# Shaping a nanobody against Escherichia coli IbaG

The target, acid stress protein IbaG: MENNEIQSVLMNALSLQEVHVSGDGSHFQVIAVGELFDGMSRVKKQQTVYGPLMEYIADNRIHAVSIKAYTPAEWARDRKLNGF

The starting binder, a nanobody: ELQLVESGGGLVQAGGSLTVSCAASGFTVSGFLMGWSRQAPGKERELVAGILIDGDTNYADTVKGRFTISRDNAKNTLYLQMNSLKPEDTAMYYCARWVLRGGVVRSADGYWGQGTQVTVSG

This is the structural model for those sequences.
């Protein structure tokens, strides 16, 4: 599965401001930035992003995926730590 | 010992309804990502419904509006209510569990039951 395909799935399923995907075609890291995460716990943010991805995890198109989820305010603070 | 035991499959007429169940042991269903997948002969296994730890659900487009995933935490059991069944819904239906650990989900950590057969005749 390609990085831009994951980005498109998430942008189409969720109201996100930014999605950054890195990976080798089977193991992926996702950074999701969206106002919808405001007030959510870390685990709730992660689950919100995993929802649209469960299909691909279940059929082995994604072998492993990690999620970092931020509000835009959190992302503004942390983006340099993630190489942005 | 972890176990997922599916039941409730059978033969049903097109347009009919059926509920399949997945009894879990060795873990609590509400603590994990859970789902139902199906595999028809000669096809790849596909997720039809998922339920997140907080209870939010998701569905494949092919079953939206017809299938409902749910869980009963007191019975530690996952359900799939299937309505308006079509011949193309004929498949082996598998219950599955995935672990969210440290912000990561791995497909290889998926645990699957043995399946229950659903056959829809036209």
């Amino acid at each position: 599965m390609e990085n831009n395909e994951i980005q498109s799935v998430l942008m189409n399923a969720l109201s996100l401001q930014e999605v950054h995907v890195s990976g080798d075609g089977s193991h992926f890291q996702v950074i999701a930035v969206g106002e919808l995460f405001d007030g959510m716990s870390r685990v709730k943010k992660q689950q919100t992003v995993y929802g649209p991805l469960m299909e691909y995890i279940a059929d082995n198109r994604i072998h492993a995926v990690s999620i970092k989820a931020y509000t835009p305010a959190e992302w503004a603070r942390d983006r340099k730590l993630n190489g942005f | 010992e972890l176990q997922l035991v599916e039941s409730g499959g059978g033969l049903v007429q097109a347009g009919g309804s059926l509920t399949v169940s997945c009894a879990a042991s060795g873990f609590t269903v509400s603590g994990f990502l859970m789902g139902w997948s199906r595999q028809a002969p000669g096809k790849e296994r596909e997720l039809v419904a998922g339920i997140l730890i907080d209870g939010d659900t998701n569905y494949a487009d092919t079953v939206k509006g017809r299938f409902t995933i749910s869980r009963d935490n007191a019975k530690n059991t996952l359900y799939l209510q299937m309505n308006s069944l079509k011949p193309e819904d004929t498949a082996m239906y598998y219950c599955a569990r995935w672990v969210l650990r440290g912000g990561v989900v791995r497909s290889a950590d998926g645990y699957w039951g043995q399946g229950t057969q659903v056959t829809v005749s036209g």

The site had two parts. A helical face of the target presented Val43, Lys44, Gln47, Tyr50, Gly51 and Met54, while a neighbouring loop and strand, His63 to Ile67, offered backbone hydrogen bonds. The binder's CDR2 loop lay against the helical face, and its CDR3 loop reached across to the strand.

Every structure and binding effect described here was computed, not measured. Numbering runs sequentially along each chain and follows no antibody scheme. Each candidate was made from, and compared with, the best design so far, called the parent.

## CDR3 on the helical face

The first candidate combined Trp98Val and Leu100Trp. Binder Trp98 had rested on target Met54 and Ala58, and Leu100 on target Tyr50. Introducing the pair sharply lowered predicted affinity. No reliable binding arrangement emerged, perhaps because shrinking one hydrophobic side chain and enlarging the other spoiled the fit.

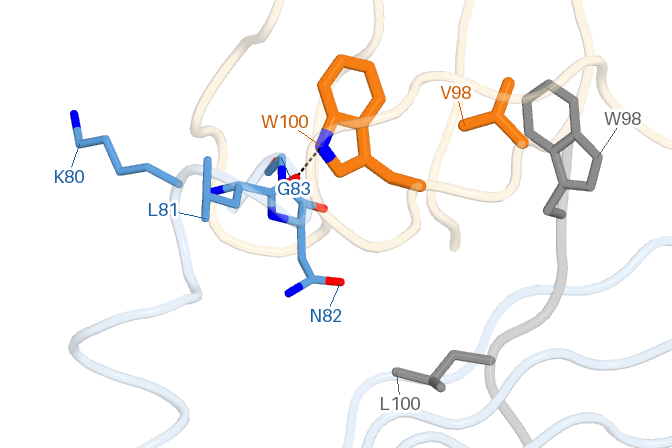
Trp98Val and Leu100Trp, with the old binder overlaid on the new pose, old side chains gray, new ones orange and target Lys80 to Gly83 blue. Dashes in these pictures mark polar contacts in a single prediction; the text counts only contacts that most of the models share.

## CDR2 and its neighbours

Next came Asp54Phe in CDR2 and Gly110Ala in CDR3. Asp54 had formed a salt bridge with target Lys44 and a backbone hydrogen bond to Gln47; binder Gly110 had no lasting contact. With these changes, the modelled interaction was reinforced, and the candidate became the parent. Phe54 traded those polar bonds for packing against target Val43, Lys44 and Gln47. Since Ala110 made no lasting contact either, the ring's nonpolar surface was the likelier cause.

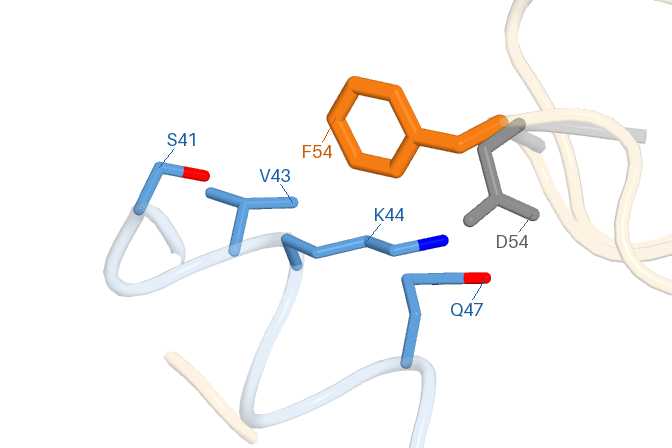
Asp54Phe beside target Val43, Lys44 and Gln47.

Ile53His and Asn58Leu both altered CDR2, where Ile53 had contacted target Gln47 and Asn58 had grazed target Gly51 and Met54. Were the binder to adopt both, the expected result would be essentially unchanged binding. His53 kept the packing and backbone hydrogen bond, while Leu58 settled on target Gly51, apparently adding little.

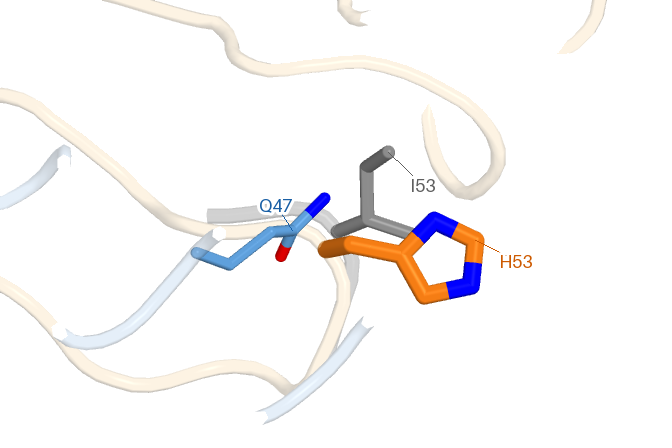
Ile53His beside target Gln47.

Another CDR2 candidate carried Leu52Gly, Asp56Asn and Asn58Lys. Leu52 had covered target Gln47 and Gly51, whereas binder Asp56 now lacked a steady partner and Asn58 touched only lightly. Checked in silico, this looked like a major downgrade. Lys58 gained a salt bridge to target Glu55, but Gly52 made no contact, and binder residues 53 and 54 lost contacts with target Gln47. Removing the leucine may have loosened the loop.

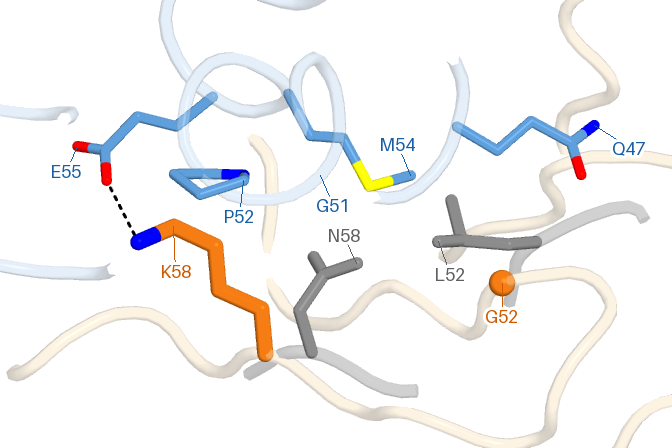
Leu52Gly and Asn58Lys near target Gln47, Gly51 and Glu55.

Leu33Ile in CDR1 came with Ile53Thr and Asn58Arg. Leu33 had leaned on target Gln47 and Met54, Ile53 on target Gln47, and Asn58 faintly on target Gly51 and Met54. The predicted consequence for complex formation was a large gain, making this the parent. Ile33 also reached target Tyr50, and Thr53 added a side-chain hydrogen bond to target Gln47. Arg58 lay along target Gly51 and Pro52, hydrogen-bonding to the glycine's backbone. Any of these could have helped.

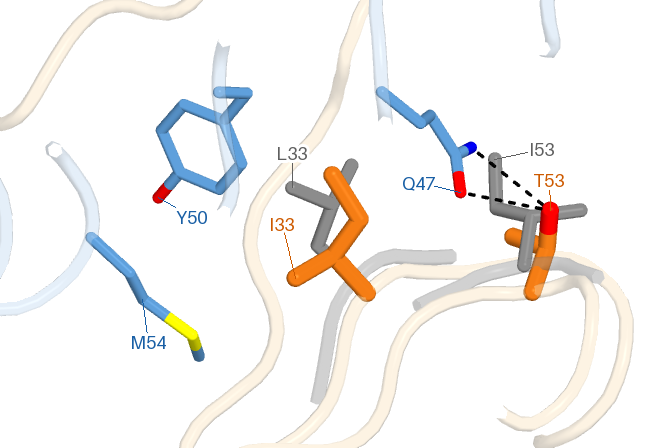
Leu33Ile and Ile53Thr with target Gln47, Tyr50 and Met54.

## Around the CDR3 turn

Gly102Asp replaced a CDR3 residue with no persistent target contact. The computed verdict was probably no real difference in affinity. Asp102 only brushed target Arg42 and Gln46, seemingly too peripheral for its charge to help, while binder Phe54 slipped off target Val43.

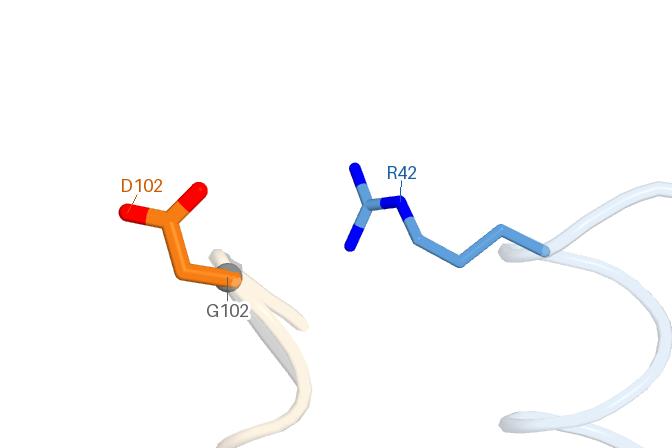
Gly102Asp near target Arg42.

Leu52Tyr in CDR2 was joined by Arg106Met and Ala108Thr in CDR3. Leu52 had sat against target Gln47; the other two had skimmed the region around target His63. Introducing them greatly lowered predicted affinity. Tyr52 met target Tyr50, Gly51 and Met54, while binder Ile33 lost target Met54. Met106 stayed marginal and Thr108 lost contact, so crowding by the tyrosine was one plausible explanation.

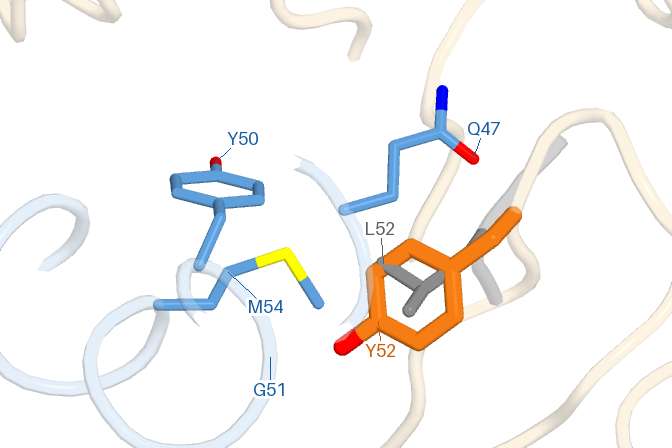
Leu52Tyr among target Gln47, Tyr50, Gly51 and Met54.

Gly103Ser changed a CDR3 residue whose backbone paired with target Ile67. Through this change alone, the modelled interaction was severely undermined. Ser103 kept the pairing and even hydrogen-bonded to target Ser66, although binder Leu100 left target Gln47. The contacts did not explain so large a loss; the turn may need a backbone shape that glycine adopts most easily.

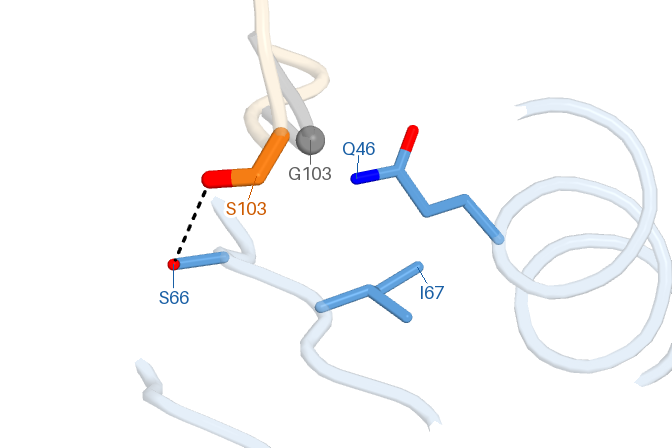
Gly103Ser with target Gln46, Ser66 and Ile67.

## The loops around target Gln47 and Tyr50

Ile33Leu was paired with Asp56Ser. Ile33 had touched target Gln47, Tyr50 and Met54, while binder Asp56 had no stable partner. Were the binder to take on both, the predicted result would be weaker binding. Leu33 missed target Met54 and Ser56 remained unengaged, leaving the responsible change unclear.

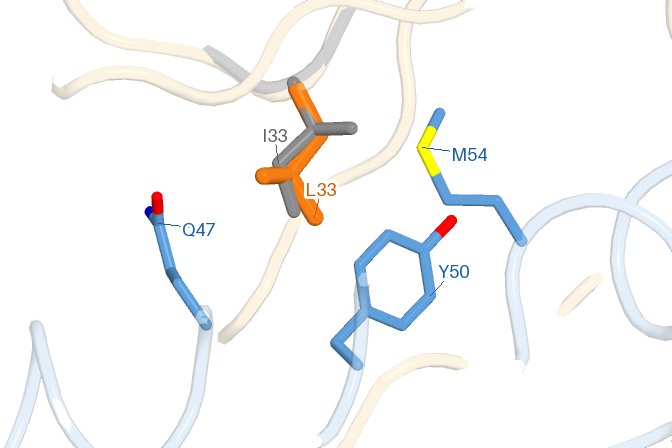
Ile33Leu facing target Gln47, Tyr50 and Met54.

Thr53Ile and Val105Ile followed. Thr53 had hydrogen-bonded to target Gln47, while Val105 in CDR3 had touched target Tyr50 and paired with the backbone of target Val65. In silico, this looked like a steep downgrade. Ile53 lost the side-chain hydrogen bond. Ile105 added contact with target Ile57, but binder Ile33 lost target Tyr50, suggesting that extra bulk had rearranged the packing.

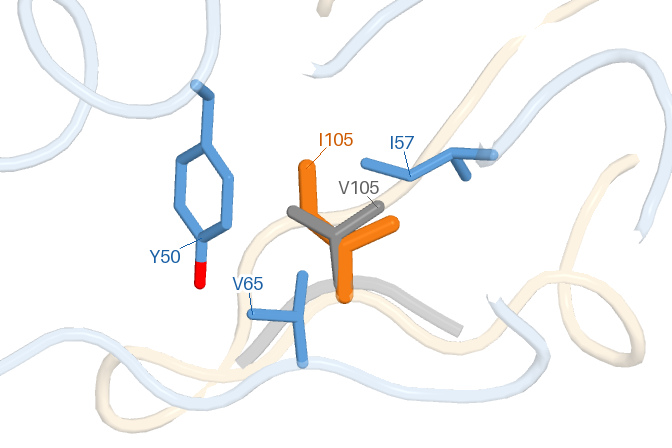
Val105Ile with target Tyr50, Ile57 and Val65.

Thr53Ile was then tried alone, removing the hydroxyl that bonded to target Gln47. The computed effect on complex formation was negligible. Ile53 retained its packing and backbone hydrogen bond, so the hydroxyl seemed dispensable. This implicated Val105Ile, alone or in combination, in the preceding loss.

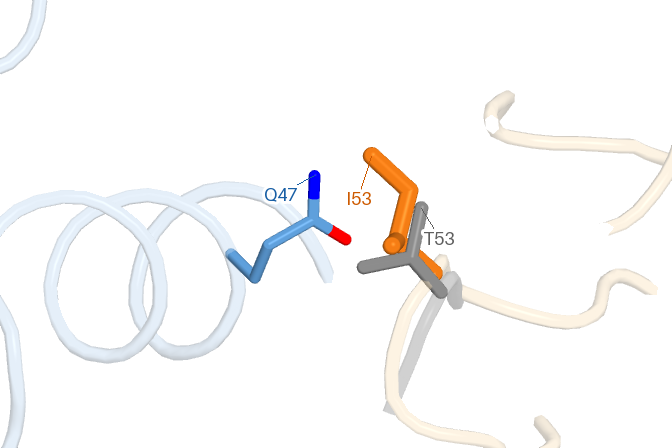
Thr53Ile beside target Gln47.

## The helical face and the adjoining strand

Gly35Phe in CDR1 accompanied Thr53Tyr and Arg58Glu. Gly35 had just reached target Met54, Thr53 had engaged target Gln47, and Arg58 target Gly51 and Pro52. The prediction read as a probable heavy loss of affinity. Phe35 and Glu58 both pressed on target Met54, the arginine's hydrogen bond vanished, and Tyr53 kept only its backbone bond. Crowding, or a negative charge near target Glu55, may have been responsible.

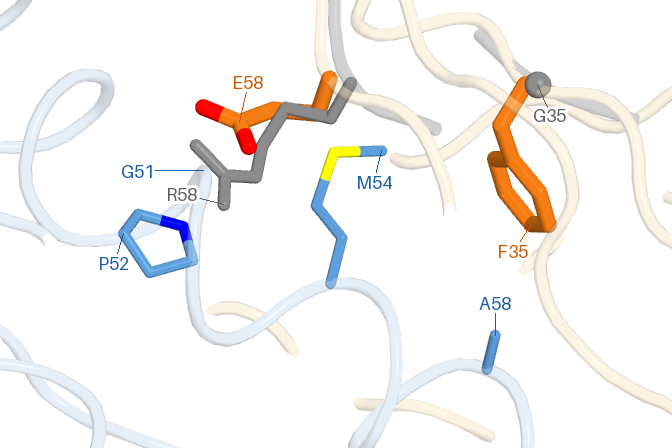
Gly35Phe and Arg58Glu near target Gly51, Pro52 and Met54.

Val104His and Val105Arg altered the CDR3 segment along the strand, where the valines had contacted target Ser66, Tyr50 and Val65. Introducing them drastically lowered predicted affinity. The complex could not be placed with confidence. Larger, polar side chains probably suited this closely fitted segment poorly.

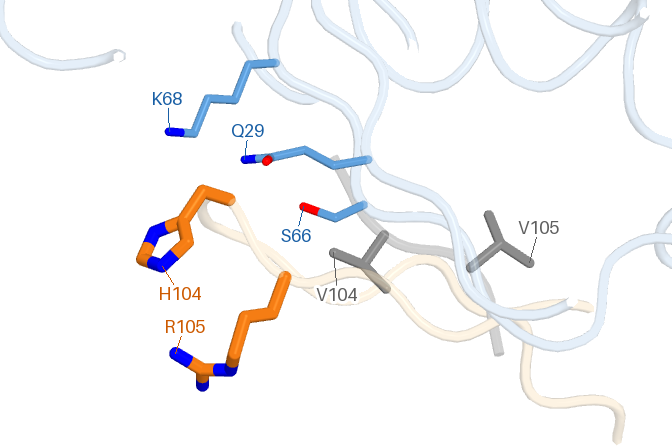
Val104His and Val105Arg near target Gln29, Ser66 and Lys68, with the old binder overlaid on the new pose.

Gly50Ile, Thr53Ile and Arg58Asp all fell in CDR2. Gly50 had grazed target Met54, while the other two had hydrogen-bonded to target Gln47 and Gly51, respectively. Owing to these changes, the modelled interaction was badly undermined. Ile50 lodged against target Gly51 and Met54, Asp58 scarcely reached the target, and binder Leu52 and Leu100 lost target Gln47. As Thr53Ile alone was neutral, the added bulk or the charge reversal was the likelier cause.

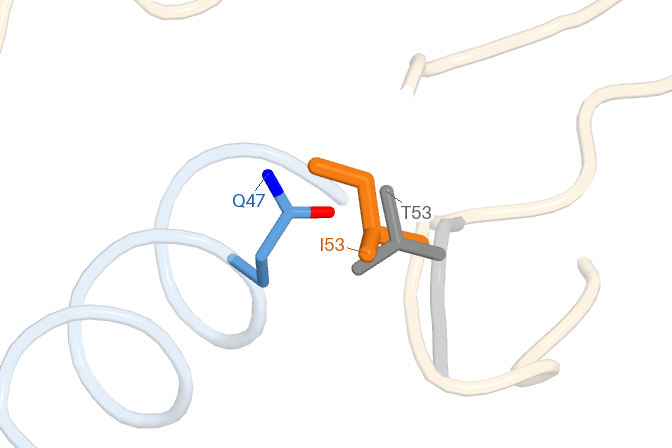
Thr53Ile next to target Gln47.

## CDR1 and CDR3 beside target Tyr50

Ile33Leu was tested alone, at the position touching target Gln47, Tyr50 and Met54. Were the binder to adopt it, binding would be expected to stay about the same. Leu33 again missed target Met54, apparently at little cost. The earlier loss with Asp56Ser therefore pointed to that change or to the combination, though the contacts offered no reason.

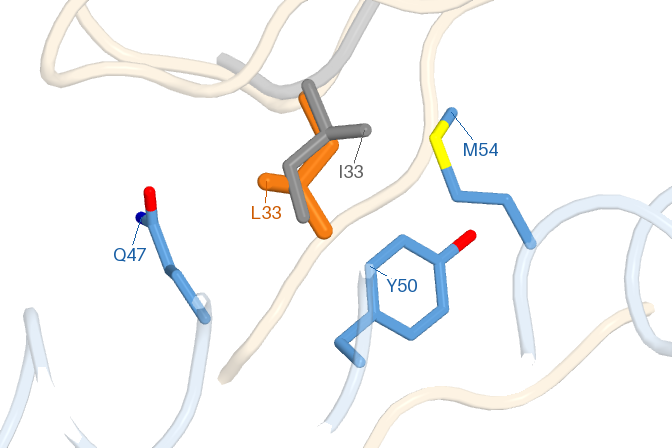
Ile33Leu with target Gln47, Tyr50 and Met54.

Ile33Asn changed the same packing residue, together with Arg106Leu, where the arginine had brushed target Ile57, His63 and Ala64. On computation, this looked like a downgrade. Asn33 hydrogen-bonded to target Gln47 and Leu106 rested on target Ala64, but binder Leu52 and Thr53 lost contacts with that glutamine. The new polar bond may have come at its neighbours' expense.

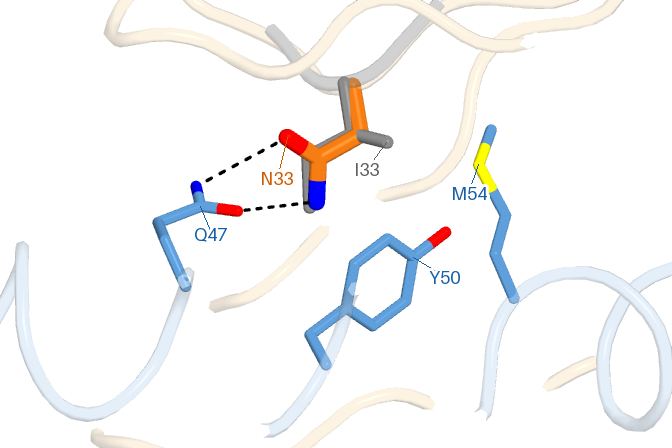
Ile33Asn with target Gln47, Tyr50 and Met54.

Leu100Met changed a CDR3 residue that, in this parent, leaned on target Gln47. The predicted consequence for complex formation was a gain, and the change was kept. Met100 spanned target Gln46, Gln47 and Tyr50, probably because its longer, unbranched side chain could follow the helix surface.

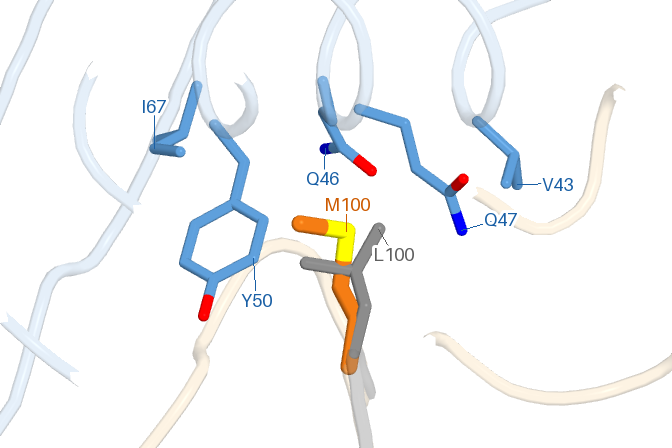
Leu100Met among target Gln46, Gln47 and Tyr50.

## The whole interface

That last candidate was the best overall, predicted to bind far better than the starting nanobody and with a confidently modelled interface. It carried Leu33Ile, Ile53Thr, Asp54Phe, Asn58Arg, Leu100Met and Gly110Ala.

Its sequence: ELQLVESGGGLVQAGGSLTVSCAASGFTVSGFIMGWSRQAPGKERELVAGILTFGDTRYADTVKGRFTISRDNAKNTLYLQMNSLKPEDTAMYYCARWVMRGGVVRSADAYWGQGTQVTVSG

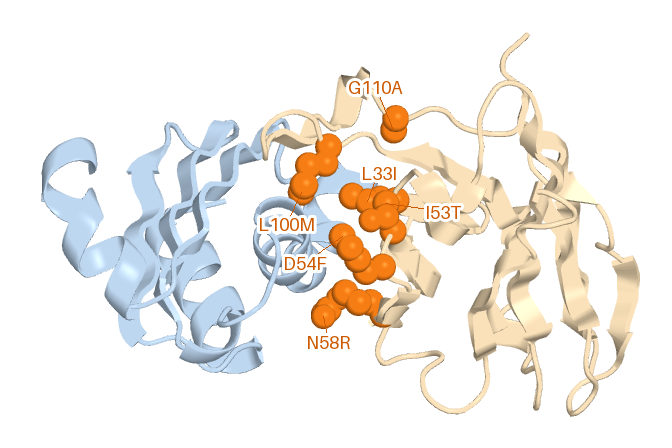
The final complex, with the target pale blue, the binder pale orange and side chains that differ from the start as orange spheres.

On the helical face, the predictions favored nonpolar packing around target Gln47, supplied by binder Phe54, Met100, Leu52 and either isoleucine or leucine at 33. Binder Trp98 and framework Leu47 covered target Met54 and Ala58. Binder position 53 accepted threonine or isoleucine, both keeping the backbone hydrogen bond. Arg58 was the likeliest source of the large gain, since its two companion changes could each be reversed without clear cost, but it was never tested alone.

Along the target's loop and strand, the predictions favored compact binder residues: Gly103, Val105 and Ser107 pairing with the target backbone, and Val104 packing alongside. They argued most directly against serine at binder position 103. Combined changes also cautioned against extra bulk at 35, 50, 52, 104 or 105, shrinking 52 or 98, tryptophan at 100, asparagine at 33, acidic residues at 58 and replacing Asp56. New contacts often failed to improve predicted binding when established packing was lost along the way.